# Fitting a minibinder to the TRIM30A B30.2/SPRY domain

How can a small protein cover greasy side chains while also satisfying the polar groups beside them? That is the problem posed by this site on the B30.2/SPRY domain of mouse tripartite motif-containing protein 30A. A helix bearing leucine, methionine and tyrosine lies next to loops that offer backbone groups and charges.

Target sequence: DLKGMLQVYQGLMDIQQYWVHMTLHARNNAVIAINKEKRQIQYRSYNTVPVSEIYHLGVLGYPALSSGKHYWEVDISRSDAWLLGLNDGKCAQPQLHSKEEMGIKKNLHSQIKQNVLFQPKCGYWVIGMKNPSVYKAFDECSITHNSSILVISLPDRPSRVGVFLDRKAGTLSFYDVSNCGALIYRFYDPAFPVEVYPYFNPMKCSEPMTICGPPS

Starting binder, 66 residues: NKEKMKRIKKKYKIYTKYKKQAQKLHKKAKKKGDKKEAELYYRLANYIIQQIKTLKRKYKRLKKQQ

In silico complex, binder last:
């Protein structure tokens, strides 16, 4: 009913007071276009990135998010594949790859792709979608730190995702703003690095992702 | 796709009703001079309008896939 919708909306209003104003920066612009206002990301369809190199498509929002509470929203209404969340800043550093590193990546392909690139111990706190019906959270076991890739069941495809970081509570929450703010997933991590950055990965989808401005 | 489209149509009708109710409550609060309540329902109506726009886009996308 309307009363229930009001309660959900009021909860979203409360966290929206912590809206982050950010600009996007990609380390390498060869395959990622960022618009003039630095809030829209587009993968260039002219180049094909092998599956083992999706890691390089990540884009960070600046400045870093240190103490307190932070909120942002991403319009993914046209995107068929994406990753969203936080990174510790290391994905923006250049990777000077030797032949041995490339060979190791190819030979250990499934293990590296599954466990190392997108989990909290590697500096990632992300959820994503690879096709319209499959959503995943890339988490880890709090005791063992082993990778824990969880399939998330959603009733409808999200068009707009809200991300809320509460550093004091040690939580990172994802809300489907396009479905009345329904919770998609929540990470619990008491040990976020001192600096973390909003993280966006368009994967191989050429449709744009846009960082939304606060409502007026 | 047909079942998803039916659910979207049902949500669209429900959200349209909620929009009208929020707009009525906004007008009622305005007449009372309750500025906080009027602002709340104005923003709620706008929030519902955005949800309706999202439903329209989802419906169009599913229709194109038929």
């Amino acid at each position: 009913d309307l009363k229930g919708m009001l309660q959900v909306y009021q909860g979203l209003m409360d966290i929206q007071q912590y809206w982050v104003h950010m600009t996007l920066h990609a380390r390498n612009n060869a395959v990622i276009a960022i618009n003039k206002e630095k809030r829209q990301i587009q993968y260039r369809s002219y180049n094909t990135v092998p599956v083992s190199e999706i890691y390089h498509l990540g884009v960070l929002g600046y400045p870093a998010l240190s103490s307190g509470k932070h909120y942002w929203e991403v319009d993914i209404s046209r995107s068929d594949a994406w990753l969203l969340g936080l990174n510790d800043g290391k994905c923006a550093q250049p990777q000077l790859h030797s032949k041995e590193e490339m060979g190791i990546k190819k030979n250990l392909h499934s293990q590296i792709k599954q466990n190392v690139l997108f989990q909290p111990k590697c500096g990632y706190w992300v959820i994503g979608m690879k096709n319209p019906s499959v959503y995943k959270a890339f988490d880890e076991c709090s005791i063992t730190h082993n990778s824990s890739i969880l399939v998330i069941s959603l009733p409808d495809r999200p068009s707009r995702v809200g991300v809320f970081l509460d550093r004091k509570a040690g939580t990172l929450s994802f809300y489907d703003v396009s479905n009345c703010g329904a919770l998609i997933y929540r990470f619990y991590d008491p040990a976020f690095p001192v600096e973390v950055y909003p993280y966006f990965n368009p994967m191989k989808c050429s449709e744009p992702m846009t960082i939304c401005g606060p409502p007026s | 796709n047909k079942e998803k489209m039916k659910r979207i149509k049902k949500k669209y009708k429900i959200y349209t009703k909620y929009k009208k109710q929020a707009q009525k409550l906004h007008k009622k609060a305005k007449k009372k001079g309750d500025k906080k309540e009027a602002e709340l329902y104005y923003r709620l109506a706008n929030y519902i309008i955005q949800q309706i726009k999202t439903l329209k886009r989802k419906y169009k996308r599913l229709k194109k896939q038929q």

Every structure and binding change here is a computed prediction, not an experimental observation. Each round mutates the baseline, meaning the best design so far, and is judged against it.

## Round 1: Y18M

Y18, on binder helix 1, rests against target D1, L2 and M5 and hydrogen-bonds to the D1 backbone. How does Y18M alter recognition of the target?

Prediction: Recognition is essentially unchanged, and the baseline stays. M18 touches the same residues without the hydrogen bond, suggesting that this bond adds little.

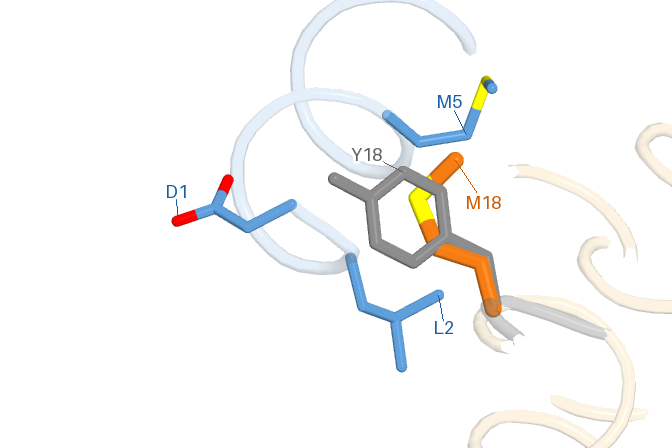
Y18M beside target D1, L2 and M5, with the old side chain gray, the new one orange and target residues blue. These views use one predicted model apiece and draw its polar contacts as dashes; the discussion ignores those that don't recur across predictions.

## Round 2: Q21F

Q21, on binder helix 1, grazes target L2. Is Q21F expected to strengthen or weaken binding?

Prediction: It should weaken binding greatly, and is dropped. No reliable bound arrangement emerges, perhaps because a rigid ring cannot fit here.

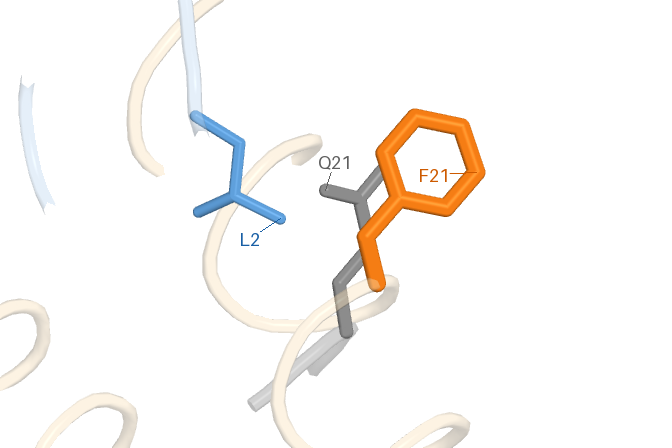
Q21F beside target L2.

## Round 3: L44F

L44, on binder helix 2, sits against target L2, L6 and Y9. Would L44F hurt how the binder sticks?

Prediction: No, it should help, and L44F enters the baseline. F44 keeps those partners and adds target M5, so the ring probably fills this hydrophobic patch better. Binder Y47 also gains a hydrogen bond to the target C180 backbone, while binder Y15 and R43 lose some packing.

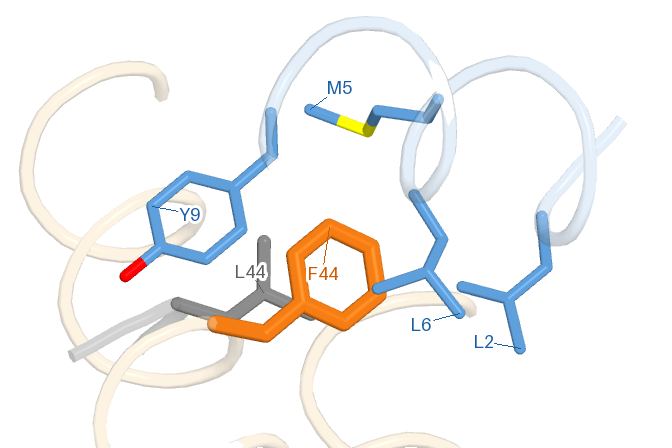
L44F among target L2, M5, L6 and Y9.

## Round 4: Q21M

Binder Q21 now leans on target L2. Is it true that Q21M would impair recognition?

Prediction: Not true; modelled recognition holds steady, and Q21 stays. M21 also contacts L2. Its flexibility may explain why it is tolerated where phenylalanine is not.

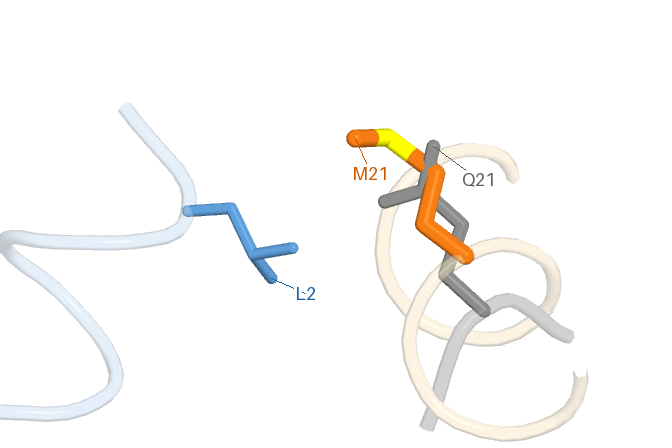
Q21M beside target L2.

## Round 5: R7Y+Y18K+F44I

On binder helix 1, R7 skims target P155 and D156, while Y18 meets target D1, L2 and M5. Binder F44 covers target L2, M5, L6 and Y9. Does R7Y+Y18K+F44I favour or disfavour binding?

Prediction: It strongly disfavours computed binding and is discarded. The binder has no convincing placement. Losing rings against the hydrophobic helix is a plausible cause, but no single mutation can be blamed.

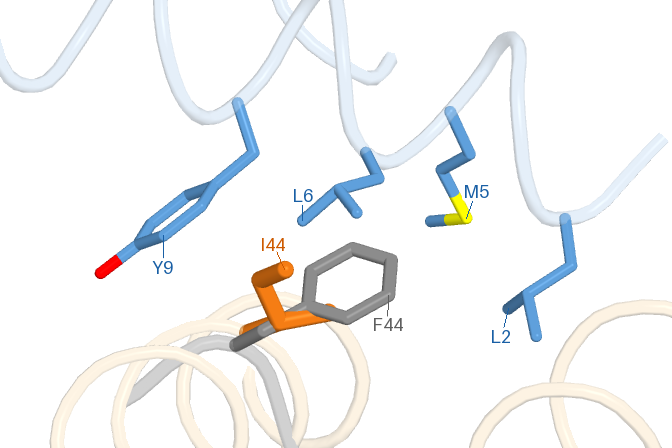
F44I among target L2, M5, L6 and Y9.

## Round 6: R7M

Binder R7 only just reaches target P155 and D156. What does R7M do to recognition?

Prediction: Recognition hardly changes, so R7 remains. M7 makes no lasting contact, while binder K58 gains a salt bridge to target D156. The arginine seems dispensable.

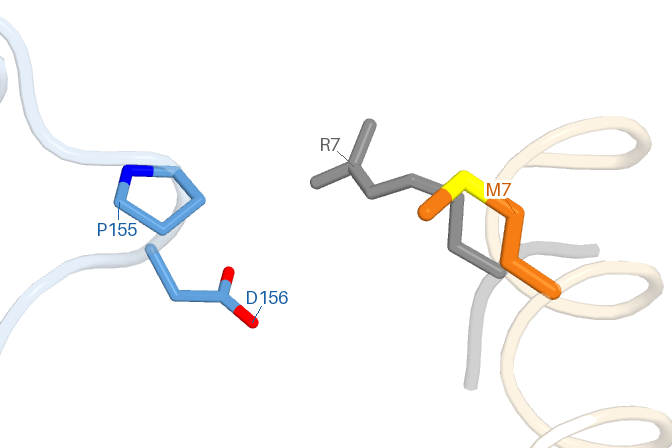
R7M near target P155 and D156.

## Round 7: F44M

Binder F44 nestles among target L2, M5, L6 and Y9. Is F44M predicted to strengthen or weaken binding?

Prediction: Modelled binding weakens sharply, and F44 stays. No dependable complex forms. Since leucine serves here and phenylalanine does better, shape probably matters alongside hydrophobicity.

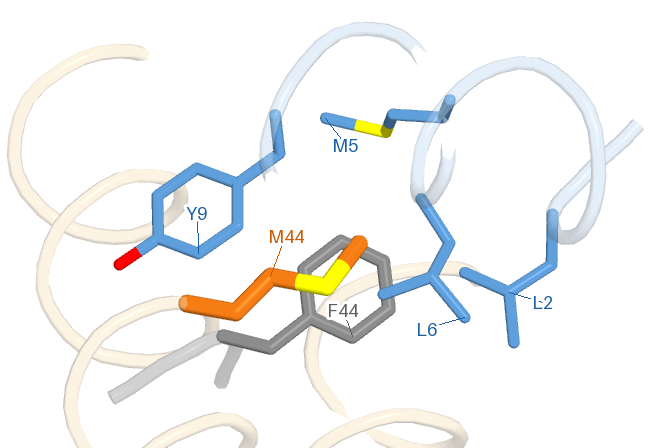
F44M among target L2, M5, L6 and Y9.

## Round 8: Y15T+Y41R+Y47R

Y15, on binder helix 1, touches target C180. On helix 2, Y41 brushes target L6, while Y47 contacts target M5, Y9, L12 and C180 and hydrogen-bonds to the C180 backbone. Would Y15T+Y41R+Y47R hurt the binder's grip?

Prediction: Yes, it is expected to hurt badly, and the baseline stands. The binder finds no clear position. Trading aromatic packing for charge near nonpolar residues may be costly, though the mutations are not tested separately.

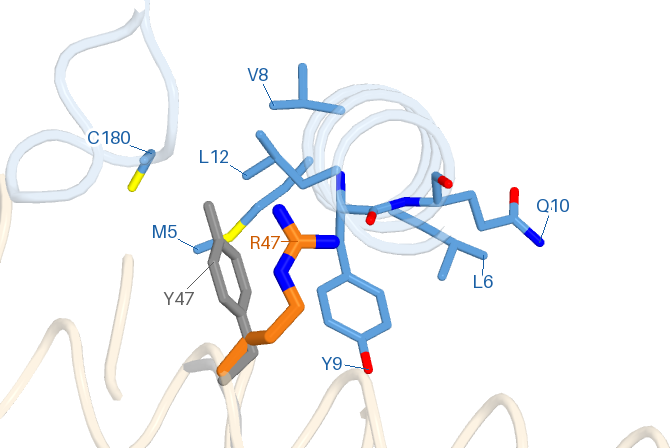
Y47R with target residues including M5, Y9, L12 and C180.

## Round 9: Y18D+F44W+Q51D

Binder Y18 and F44 cover the target helix around L2 and M5. Q51, on binder helix 2, hydrogen-bonds to the backbone of target V177 and C180. Y18D+F44W+Q51D would impair recognition: true?

Prediction: True, modelled recognition suffers severely, and none is kept. With no trustworthy structure, explanations remain guesses: tryptophan may be too large, or the aspartates costly to bury.

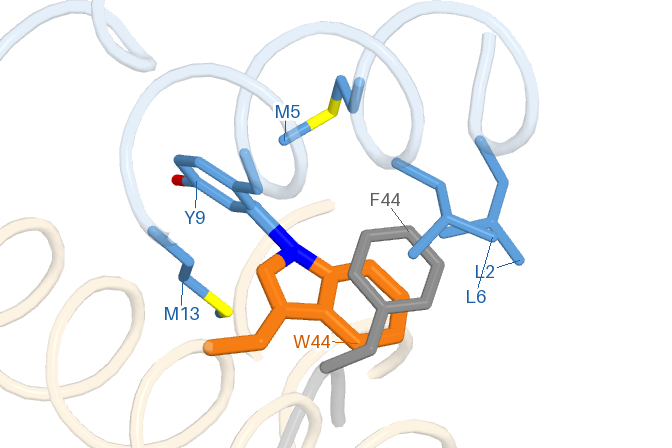
F44W among target L2, M5, L6, Y9 and M13.

## Round 10: Y47F

Binder Y47 spans target M5, Y9, L12 and C180, with a hydrogen bond to the C180 backbone. Does Y47F work for or against binding?

Prediction: It favours computed binding and joins the baseline. F47 loses that bond and lies against target Y9, S178 and C180. Binder R43 gains packing with target Y9 and a hydrogen bond to target Q16, while binder Q51 loses its bond to target V177. The tyrosine hydroxyl may cost more to shield from water than its bond repays.

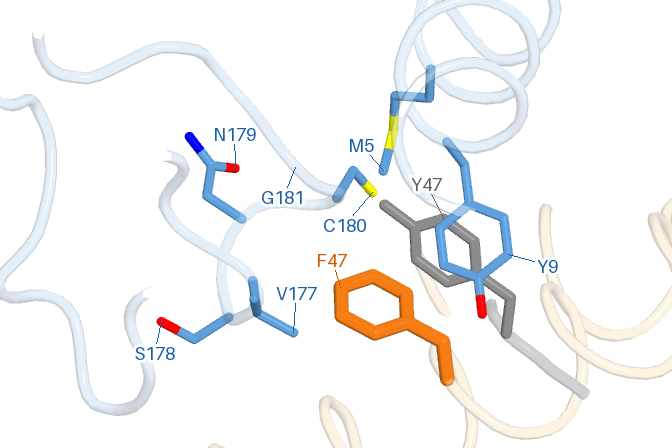
Y47F with target M5, Y9 and the stretch from V177 to G181.

## Round 11: K58N

K58, on binder helix 2, has no persistent partner in this baseline. How does K58N affect recognition?

Prediction: Recognition stays about level, and K58 is retained. N58 likewise lacks steady contact, which probably explains the indifference.

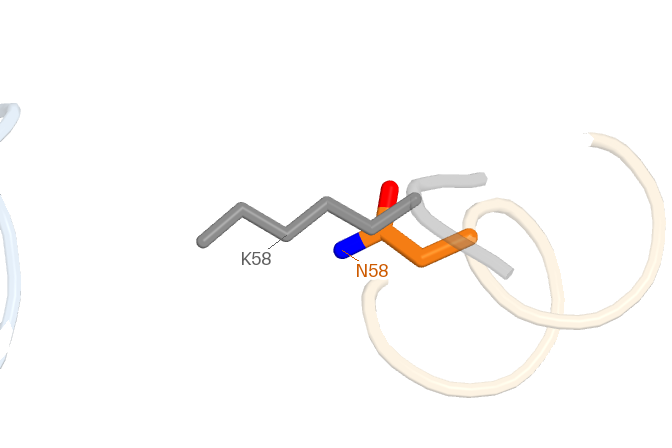
K58N, with no target residue close enough to draw.

## Round 12: Y18N+E39D+K60R

Binder Y18 contacts target D1, L2 and M5, now hydrogen-bonding to the L2 backbone. On binder helix 2, E39 grazes target M13 and K60 has no steady partner. Should Y18N+E39D+K60R strengthen or weaken binding?

Prediction: Neither; predicted binding is similar, and the baseline holds. N18 touches only target L2, and D39 and R60 make no lasting contact. The binder shifts, bringing its Y15, F47 and I48 against target C180, L12 and M5 respectively, which may offset contacts lost.

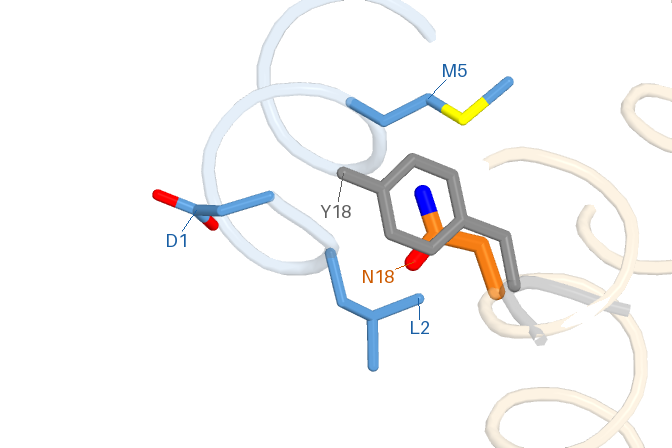
Y18N beside target D1, L2 and M5.

## Round 13: H26S

H26, on binder helix 1, makes no sustained target contact. Would H26S hurt how the binder sticks?

Prediction: No, no real effect is expected, and H26 stays. S26 is equally unengaged. The binder shifts and exchanges some contacts, apparently an even trade.

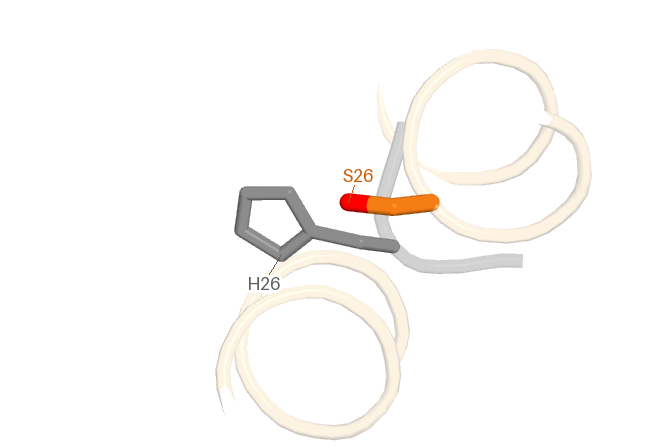
H26S, with no target residue within drawing range.

## Round 14: I14Y+Y18M+Q51S

I14, on binder helix 1, lacks a steady partner. Binder Y18 meets target D1, L2 and M5, while binder Q51 now only brushes target S178. Is it true that I14Y+Y18M+Q51S would impair recognition?

Prediction: Not true; modelled recognition improves, and this becomes the baseline. Y14 lies against target M5 and hydrogen-bonds to the target D1 backbone. M18 retains L2 and M5, and S51 bonds to the backbone of target S178 and C180. The binder shifts, and its K11 and Y15 gain hydrogen bonds to target N179. Engaging helix and loop together may explain the gain. Y18M alone is neutral on the starting design, but credit here cannot be divided.

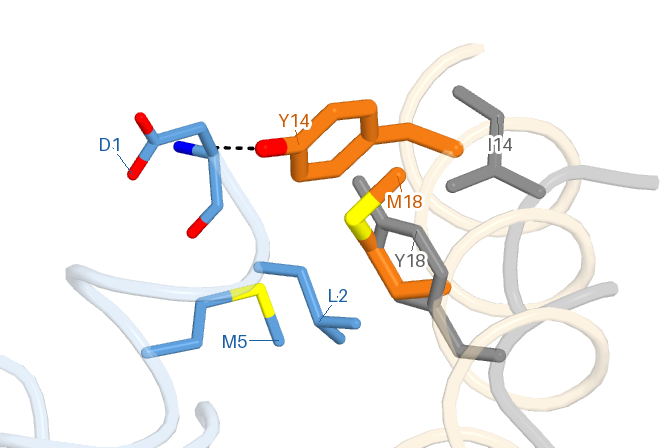
Y18M and I14Y beside target D1, L2 and M5.

## Round 15: Y15F+L25K+K58N

Binder Y15 contacts target M5 and C180 and hydrogen-bonds to target N179. L25, on binder helix 1, skims target L2, and binder K58 bonds to the target R157 backbone. Does Y15F+L25K+K58N favour or disfavour binding?

Prediction: It is expected to do neither, and is not kept. F15 preserves the packing without the N179 bond, K25 rests on L2, and N58 keeps the R157 bond. Small gains and losses may cancel.

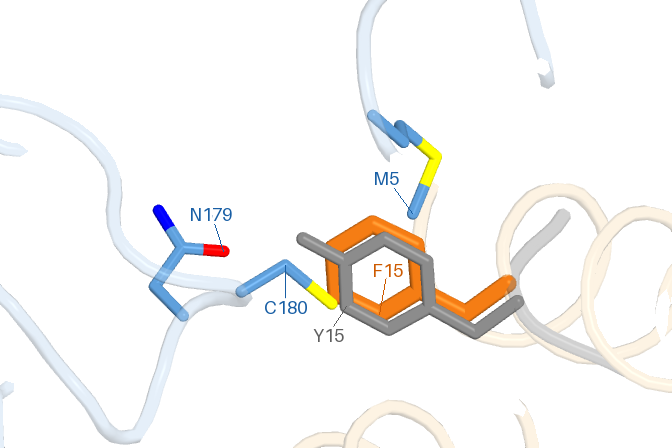
Y15F beside target M5, N179 and C180.

## What this target wants

The best design carries I14Y+Y18M+L44F+Y47F+Q51S and is predicted to bind far better than the starting binder.

Final sequence: NKEKMKRIKKKYKYYTKMKKQAQKLHKKAKKKGDKKEAELYYRFANFIIQSIKTLKRKYKRLKKQQ

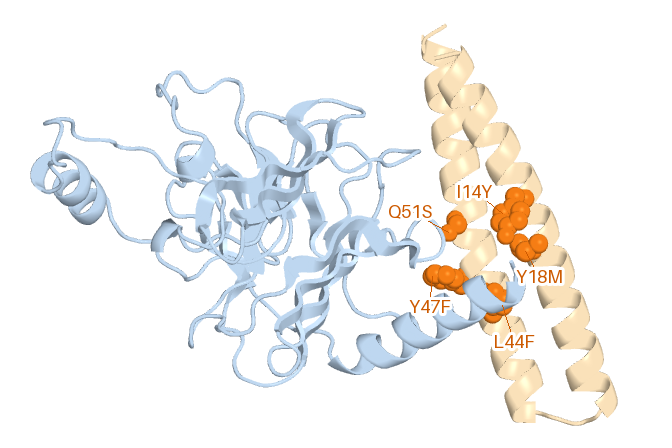
The final complex, with the target pale blue, the binder pale orange and side chains that differ from the start as orange spheres.

The predictions favour a hydrophobic centre built on phenylalanines at binder positions 44 and 47, each supported by a single mutation. F44 covers target L2, M5, L6 and Y9, while F47 bridges target Y9, L12 and C180. Binder Y15, L40 and I48 extend this surface.

Around it, they favour binder Y14, M18 and S51 as a set: a hydrogen-bonding ring and a flexible nonpolar chain against the target helix, and a small hydroxyl-bearing residue against the loop backbone. Binder K11 adds a salt bridge to target D156, though its worth is untested. Binder positions 7, 26 and 58 tolerate the single mutations tried.

The predictions argue against phenylalanine at binder position 21 and methionine at 44. They also caution against isoleucine or tryptophan at 44 and charges at 18, 41, 47 or 51, though less firmly, since those appear only alongside other mutations.